A histidine in a loop was the most distinctive residue of the site, a polar ring on a surface made largely of alanine, proline, leucine and tyrosine. The target was a NAC domain-containing protein from Panicoideae, and the binder a helical miniprotein of 94 residues. All structures and effects on binding were computed, and none was tested experimentally.

Target sequence: MATLAADTPQPDDPAPTPSDDRLLSFLRLKLGGEALPAAAGAHFHDCDIYAADPATLTAGYLPALERKGEGYSWFFFTFVRPKSSTDSRKKRMVGGGAGTWHSERAPRAVLDGEGNCVGHTQYFSYKRKTGKSCSERTDWYMVEFTDGQEGDHDRIHGGEPVLVLCKIYKAHSDSGLNQRRRRV

Starting binder: MSEEEREELEEMLEEIREMIEALEEAPPGDEEEARELAPMIGFFNRLIEAIRAFAREIREGELSPEEARALREQLEEAFRNRRERFEEFMRRRR

Folding the sequences together gives this model.
Amino acid sequence: MATLAADTPQPDDPAPTPSDDRLLSFLRLKLGGEALPAAAGAHFHDCDIYAADPATLTAGYLPALERKGEGYSWFFFTFVRPKSSTDSRKKRMVGGGAGTWHSERAPRAVLDGEGNCVGHTQYFSYKRKTGKSCSERTDWYMVEFTDGQEGDHDRIHGGEPVLVLCKIYKAHSDSGLNQRRRRV
Amino acid sequence: MSEEEREELEEMLEEIREMIEALEEAPPGDEEEARELAPMIGFFNRLIEAIRAFAREIREGELSPEEARALREQLEEAFRNRRERFEEFMRRRR
């Protein structure tokens, strides 16, 4: 019996942000009307993230704990709403059209320690509107955590808003995100 | 938590409260200052809540030593960075 390499800590590696499984447990507590642990609760905010662009939004909220050198992250509980009474697609536009959270890939299942699906993550990048049909990429990103086994991740049927947990962060300017080479 | 560490947290809390009072007492000079003011007050109020929660978790033994150190560093860094922004904001208003 041996406890191996996973127990070799980095010298300046403080406690990281909670795992995806633990974040989903926080969402479940919130859905059940229960409080989060006090220190964690101070860094998890109730906020309509679609009311303002991420730079404006995050200026008034404490970031969560982070690994040294990875930048700051913010955690928000928010409601996702359909675009309108006749369009069930999820509304991803910010403010009156200042920008949009654009989905980068299909949702991924989050598994617990026994391999059971306990929820999903979906990744977004924020695109700022610069003109009538123009937008530009920003270095703001979001991971949306949703509870359950929902099959249609792009729509809200029934019209009721859905409570989710969002991790919003800004990538460092020297991160690998700007290393993609465009071939045109 | 040591007596010295507790006193340091209380000093931070008092300084934050004073900064909030200063911000609330000085009306904004223009629309841009008004847009900066509300997020700054909001941040400081939330920082107070976070420091109080941290103190509770320490008293209740809910944090490992590594977790406590990391969280304290984050709170102190947030405090220092935003105090600098507060001071610059107040200087511009003179």

At the start, P39, F43, R46 and L47 of the binder's second helix lay along target residues A59 to L62, while A53 and E57 reached a helical patch at target A38 and A39. From the third helix, L71 and Q74 rested on target L65, E77 hydrogen-bonded to target Y72, and R82 to the backbone of target A59. Each trial made replacements in the parent, the best design up to that point.

## Trial 1: position 78

With A78→N, predicted affinity rose sharply. The alanine in the third helix had made no steady contact. Asparagine hydrogen-bonded to target H43 and the backbone of target P63, and packed against that proline. Its short amide probably suited a spot where polar partners lay close by. Binder R46 also gained contact with target L62, and this design became the parent.

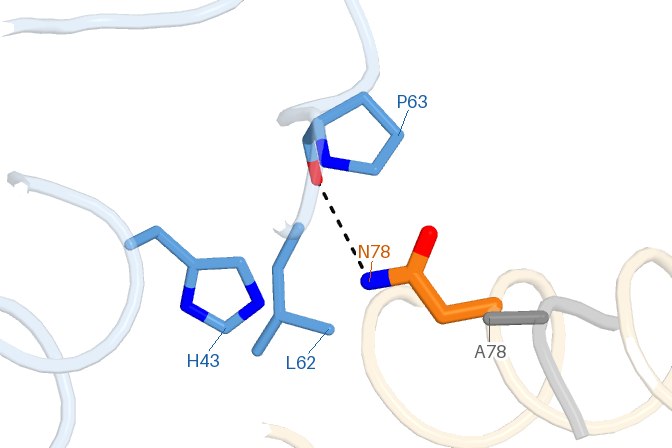
A78→N beside target H43, L62 and P63, with the old side chain gray, the new one orange and target residues blue. Dashes in these pictures mark polar contacts in a single prediction; a bond that most other predictions lack is treated as absent in the text.

## Trial 2: positions 16, 35, 73 and 77

I16→T + R35→Q + E73→F + E77→A outperformed the parent in silico. Binder positions 16 and 35 had no steady target contact before or after. Phenylalanine 73 packed on target D13, P14 and L65, where the glutamate had found no partner. Alanine 77 gave up the hydrogen bond to target Y72 and rested on L65. The new aromatic packing was a plausible cause, though this trial could not separate the replacements. All four were carried forward.

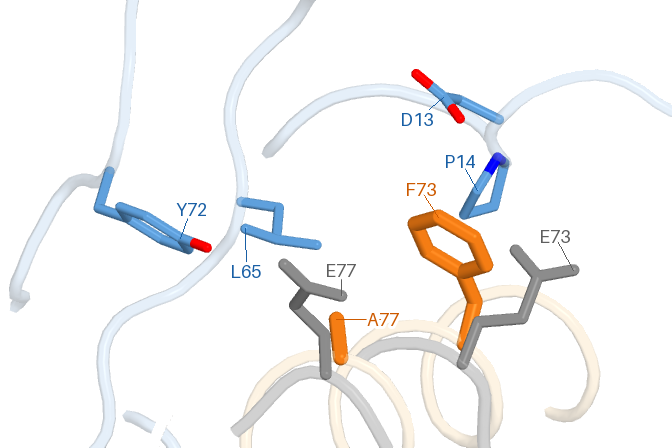
E73→F and E77→A with target D13, P14, L65 and Y72.

## Trial 3: positions 53, 57, 73 and 78

A53→L + E57→Q + F73→W + N78→D left predicted affinity about level. Binder L53 only grazed target A42, and Q57 bonded to the backbone of target A38. Tryptophan 73 lost the packing on target D13 and P14 and hardly reached L65. Aspartate 78 bonded to target H43 but exchanged P63 for packing on L62. The binder also shifted, so gains and losses may have cancelled. The parent was kept.

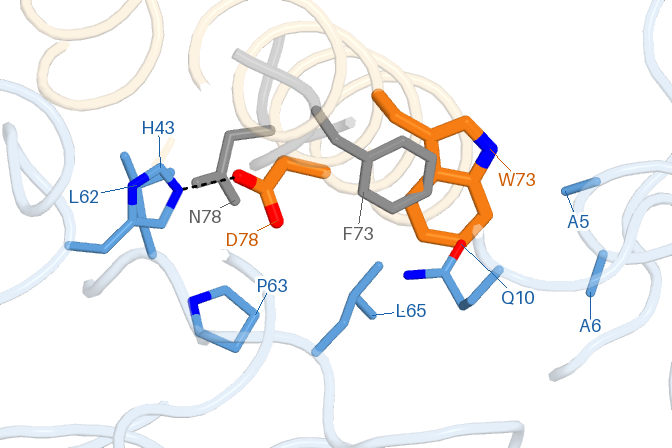
N78→D and F73→W near target H43, L62, P63 and L65.

## Trial 4: position 74

Q74→F made the modelled interface deteriorate severely. The glutamine in the third helix had packed on target A64, whereas the phenylalanine variant could not be placed reliably on the target. A rigid, nonpolar ring may have fitted poorly against this loop, but there were no trustworthy contacts to check that idea against.

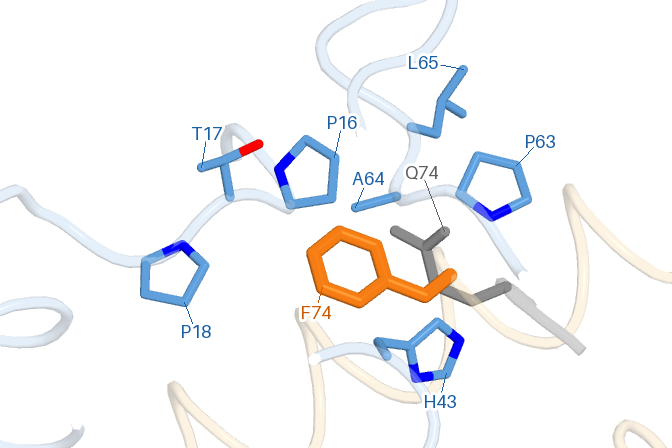
Q74→F with target H43, P63, A64 and L65.

## Trial 5: position 81

The modelled interface was essentially unchanged by N81→H. Both side chains merely brushed target Y72, suggesting that this third-helix position lay at the rim, where an imidazole had little to add. Asparagine stayed.

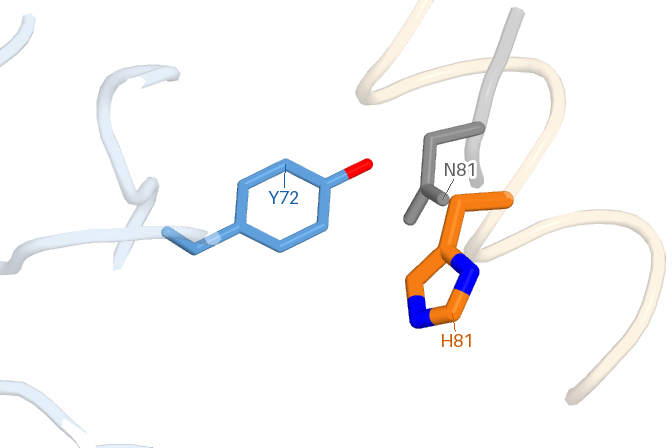
N81→H beside target Y72.

## Trial 6: position 43

F43→V underperformed in silico. The binder's phenylalanine had spread across target G60, Y61, L62 and P63, while valine reached only G60 and Y61. Binder R82 also lost its bond to the backbone of target A59. New contacts from binder Q74 and N78 did not make up the difference, so this stretch seemed to need a broad hydrophobic side chain.

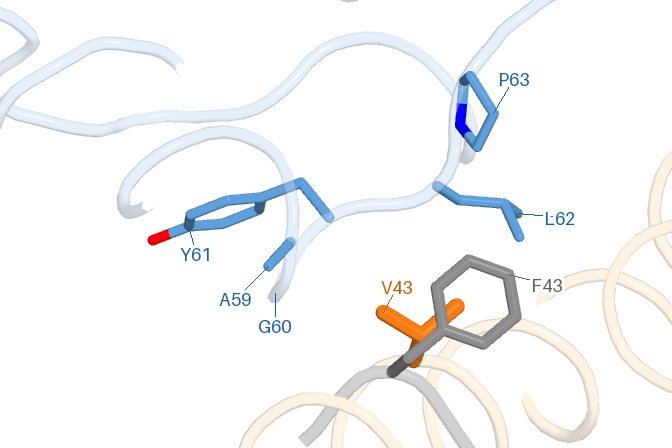
F43→V against target A59, G60, Y61, L62 and P63.

## Trial 7: position 57

Predicted affinity rose with E57→D. The glutamate in the second helix had packed on target A38 and A39, and aspartate, with the same charge and one methylene fewer, touched only A38. The contacts did not explain the gain. This design became the parent.

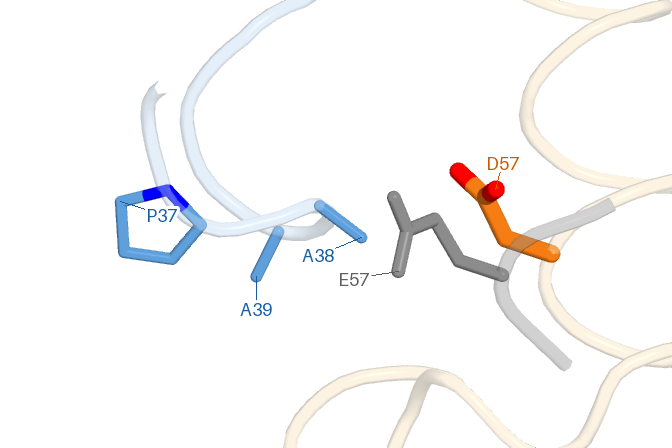
E57→D near target P37, A38 and A39.

## Trial 8: positions 53, 71, 81 and 82

The modelled interface deteriorated under A53→S + L71→W + N81→M + R82→K. Locally there was more packing: binder S53 met target A38, W71 lay on target A39, A40 and H43, and M81 reached target P63 and Y72. Lysine 82 kept the bond to target A59. However, the binder shifted, its R46 lost a hydrogen bond to target Y61, and its L63 left target A38 and A39. The added bulk may have displaced better contacts, though no single replacement could be blamed.

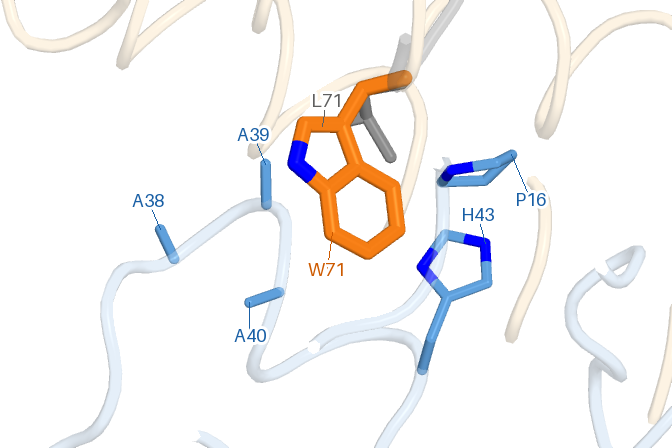
L71→W with target A38, A39, A40 and H43.

## Trial 9: position 63

L63→Q lowered predicted affinity. This leucine, in the loop between the binder's second and third helices, had covered target A38 and A39, which glutamine scarcely touched. Binder E67, A70 and F73 also lost packing on target A39, A15 and P14, respectively, although binder N78 regained a bond to target H43. A polar amide was probably a poor match for the alanine methyl groups.

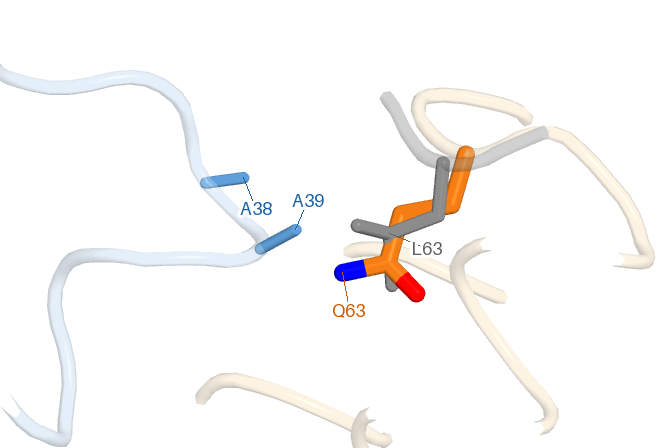
L63→Q beside target A38 and A39.

## Trial 10: positions 46, 67, 77 and 82

R46→T + E67→T + A77→L + R82→Y underperformed by a wide margin in silico, and no dependable binding geometry emerged. In the parent, R46 had bonded to target G60 and Y61, and R82 to target A59, while E67 packed on target A39 and A77 skimmed target Y72. Removing both arginines, long donors well suited to backbone carbonyls, was a likely cause, but the other replacements could have contributed.

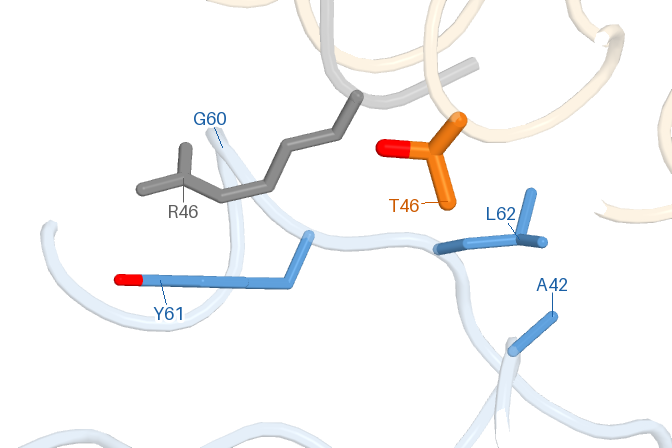
R46→T near target G60, Y61 and L62.

## Trial 11: position 74

After Q74→D, predicted affinity held roughly steady. In this parent the glutamine packed on target H43, A64 and L65 and hydrogen-bonded to the L65 backbone. Aspartate lost the packing but retained a bond to that backbone and added one to H43. Hydrogen bonding thus appeared to matter more here than length or charge. Glutamine was retained.

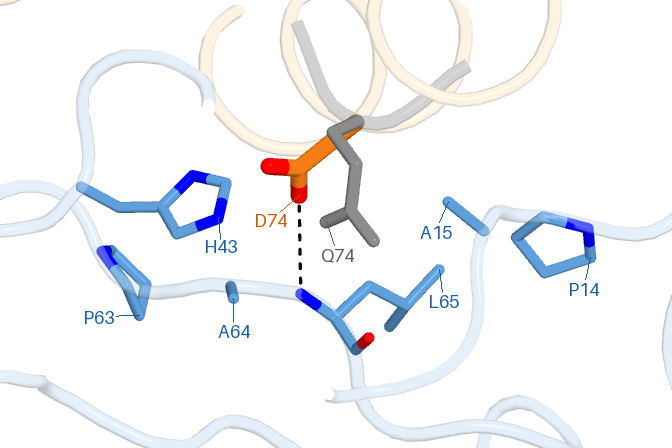
Q74→D with target H43, A64 and L65.

## Trial 12: position 75

L75→F performed on a par with the parent in silico. The leucine in the third helix had lightly touched target H43, and phenylalanine packed on target A42 instead. The ring was tolerated, but resting on one small side chain evidently added little, and it was not adopted.

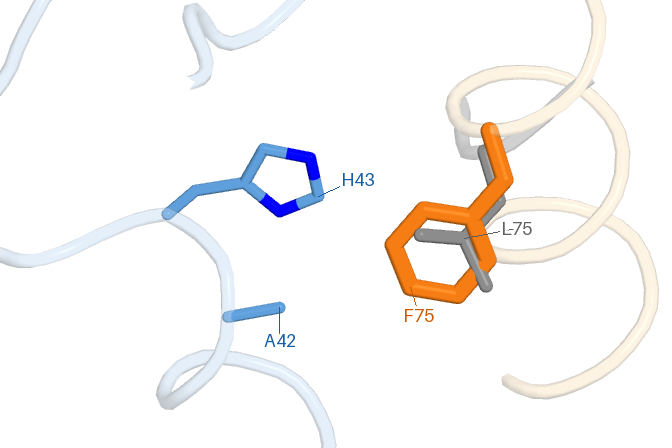
L75→F beside target A42 and H43.

## Trial 13: position 73

Predicted affinity fell with F73→D. The binder's ring had lain on target D12, P14 and L65, whereas aspartate only brushed L65. A small carboxylate could not cover the proline and leucine, and may have been repelled by target D12 and D13. Elsewhere, binder R46 lost its bond to target Y61 and binder L63 and E67 lost packing, while D57 gained a backbone bond to target A39. The result supported a role for phenylalanine in the gain of trial 2.

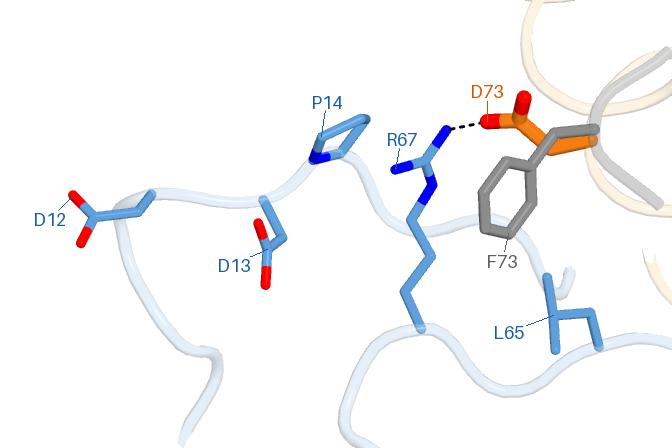
F73→D among target D12, D13, P14 and L65.

## Trial 14: position 74

The modelled interface deteriorated markedly on Q74→V. Valine packed on target P16 and L65 but gave up H43, A64 and the bond to the L65 backbone. Binder E67 and F73 also slipped off target A39 and P14, respectively. With phenylalanine and valine both costly and aspartate neutral, the simplest inference was that position 74 needed a side chain able to hydrogen-bond.

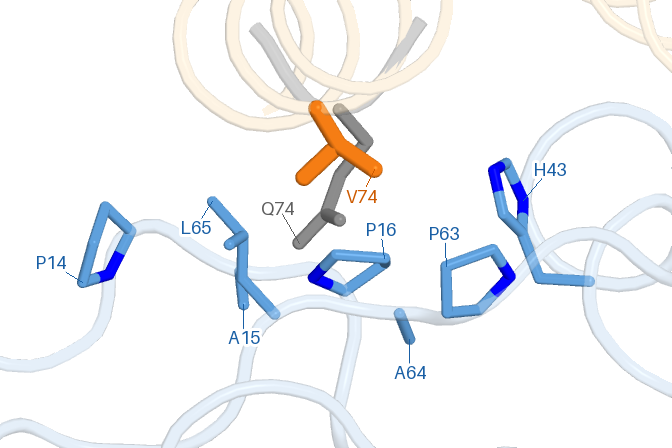
Q74→V with target P16, H43, A64 and L65.

## Trial 15: position 70

A70→I made no appreciable difference to predicted affinity. Isoleucine packed on target A15 just as the binder's alanine had, while binder L63 lost contact with target A39 and binder Q74 its packing on target L65. The extra bulk found no new partner, and alanine remained.

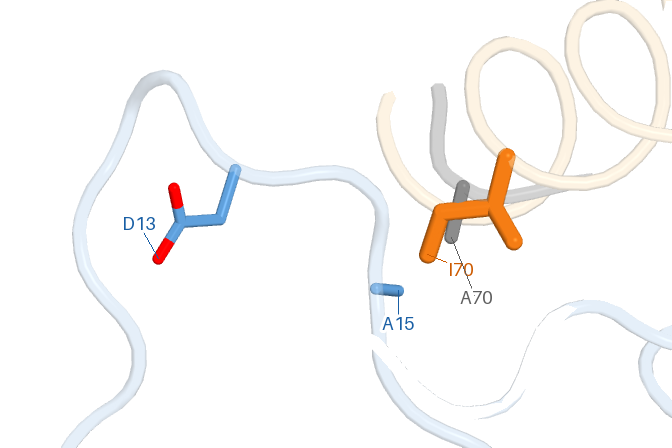
A70→I near target D13 and A15.

## Trial 16: positions 57, 63, 73 and 75

D57→E + L63→V + F73→D + L75→I underperformed the parent in silico. Glutamate 57 bonded to the backbone of target A38 and A39, but binder V63 and D73 made no steady contact, and I75, like the leucine, only grazed target H43. Binder E67, A70 and Q74 lost packing too. The changes at 57 and 73 had each been the poorer choice in isolation, so the decline could not be pinned on valine.

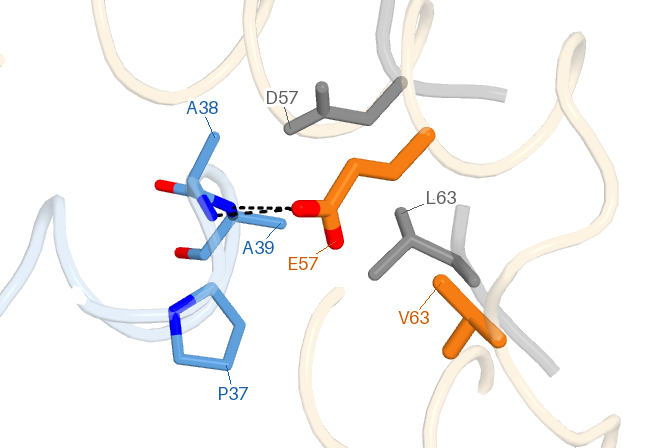
D57→E and L63→V beside target P37, A38 and A39.

## Trial 17: position 46

With R46→F, predicted affinity fell steeply, and the model offered no credible placement of the binder. The arginine had packed on target Y61 and hydrogen-bonded to both that tyrosine and the backbone of target G60. A phenyl ring could in principle pack but could supply neither bond. Together with trial 10, this pointed to the guanidinium group as a key anchor.

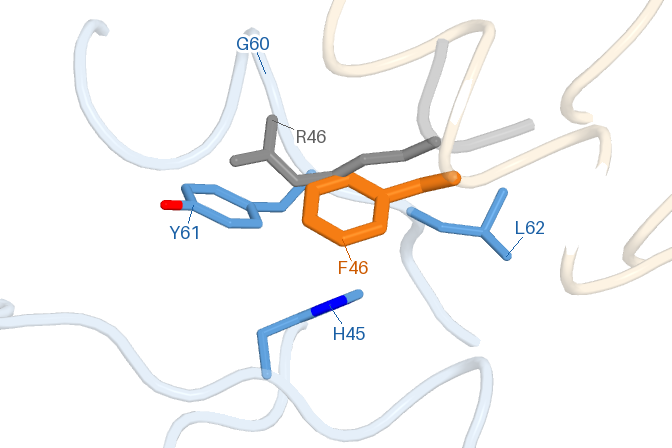
R46→F with target H45, G60, Y61 and L62.

## What the target wanted

The best design came from trial 7 and carried I16→T + R35→Q + E57→D + E73→F + E77→A + A78→N. It far outperformed the start in silico, and its interface was predicted with confidence.

Final binder: MSEEEREELEEMLEETREMIEALEEAPPGDEEEAQELAPMIGFFNRLIEAIRAFARDIREGELSPEEARALRFQLEANFRNRRERFEEFMRRRR

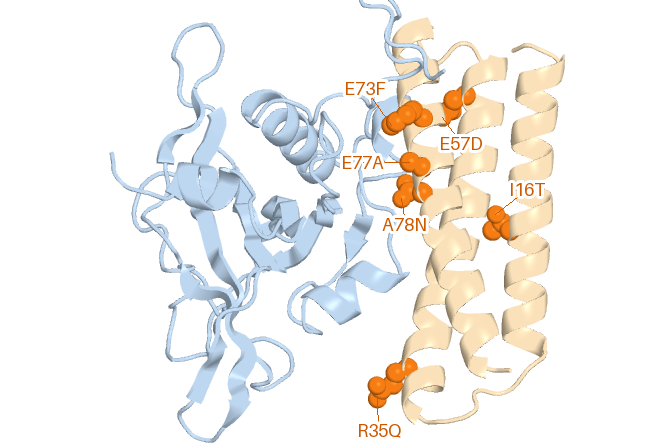
The whole final complex, with the target pale blue, the binder pale orange and side chains that differ from the start as orange spheres.

The predictions favored a binder that gripped the target loop from A59 to L65 with both hydrogen bonds and packing. On the binder, that meant arginine at 46 for target G60 and Y61, a polar residue such as glutamine or aspartate at 74 for the L65 backbone, and asparagine at 78 for the P63 backbone. The bond from binder N78 to target H43 came and went, and was absent from the final model. Binder R82 bonded to target A59, though its contribution was never isolated, nor were those of binder P39 and L47.

For packing, the models preferred phenylalanine at 43 across target G60 to P63, phenylalanine at 73 on target P14 and L65, and leucine at 63 on target A38 and A39. Aspartate was favored over glutamate at 57, for reasons that stayed unclear, and larger side chains at 70, 75 and 81 brought no predicted benefit. The changes to avoid, by these predictions, were nonpolar residues at 46 or 74, a small side chain at 43, and polar ones at 63 or 73.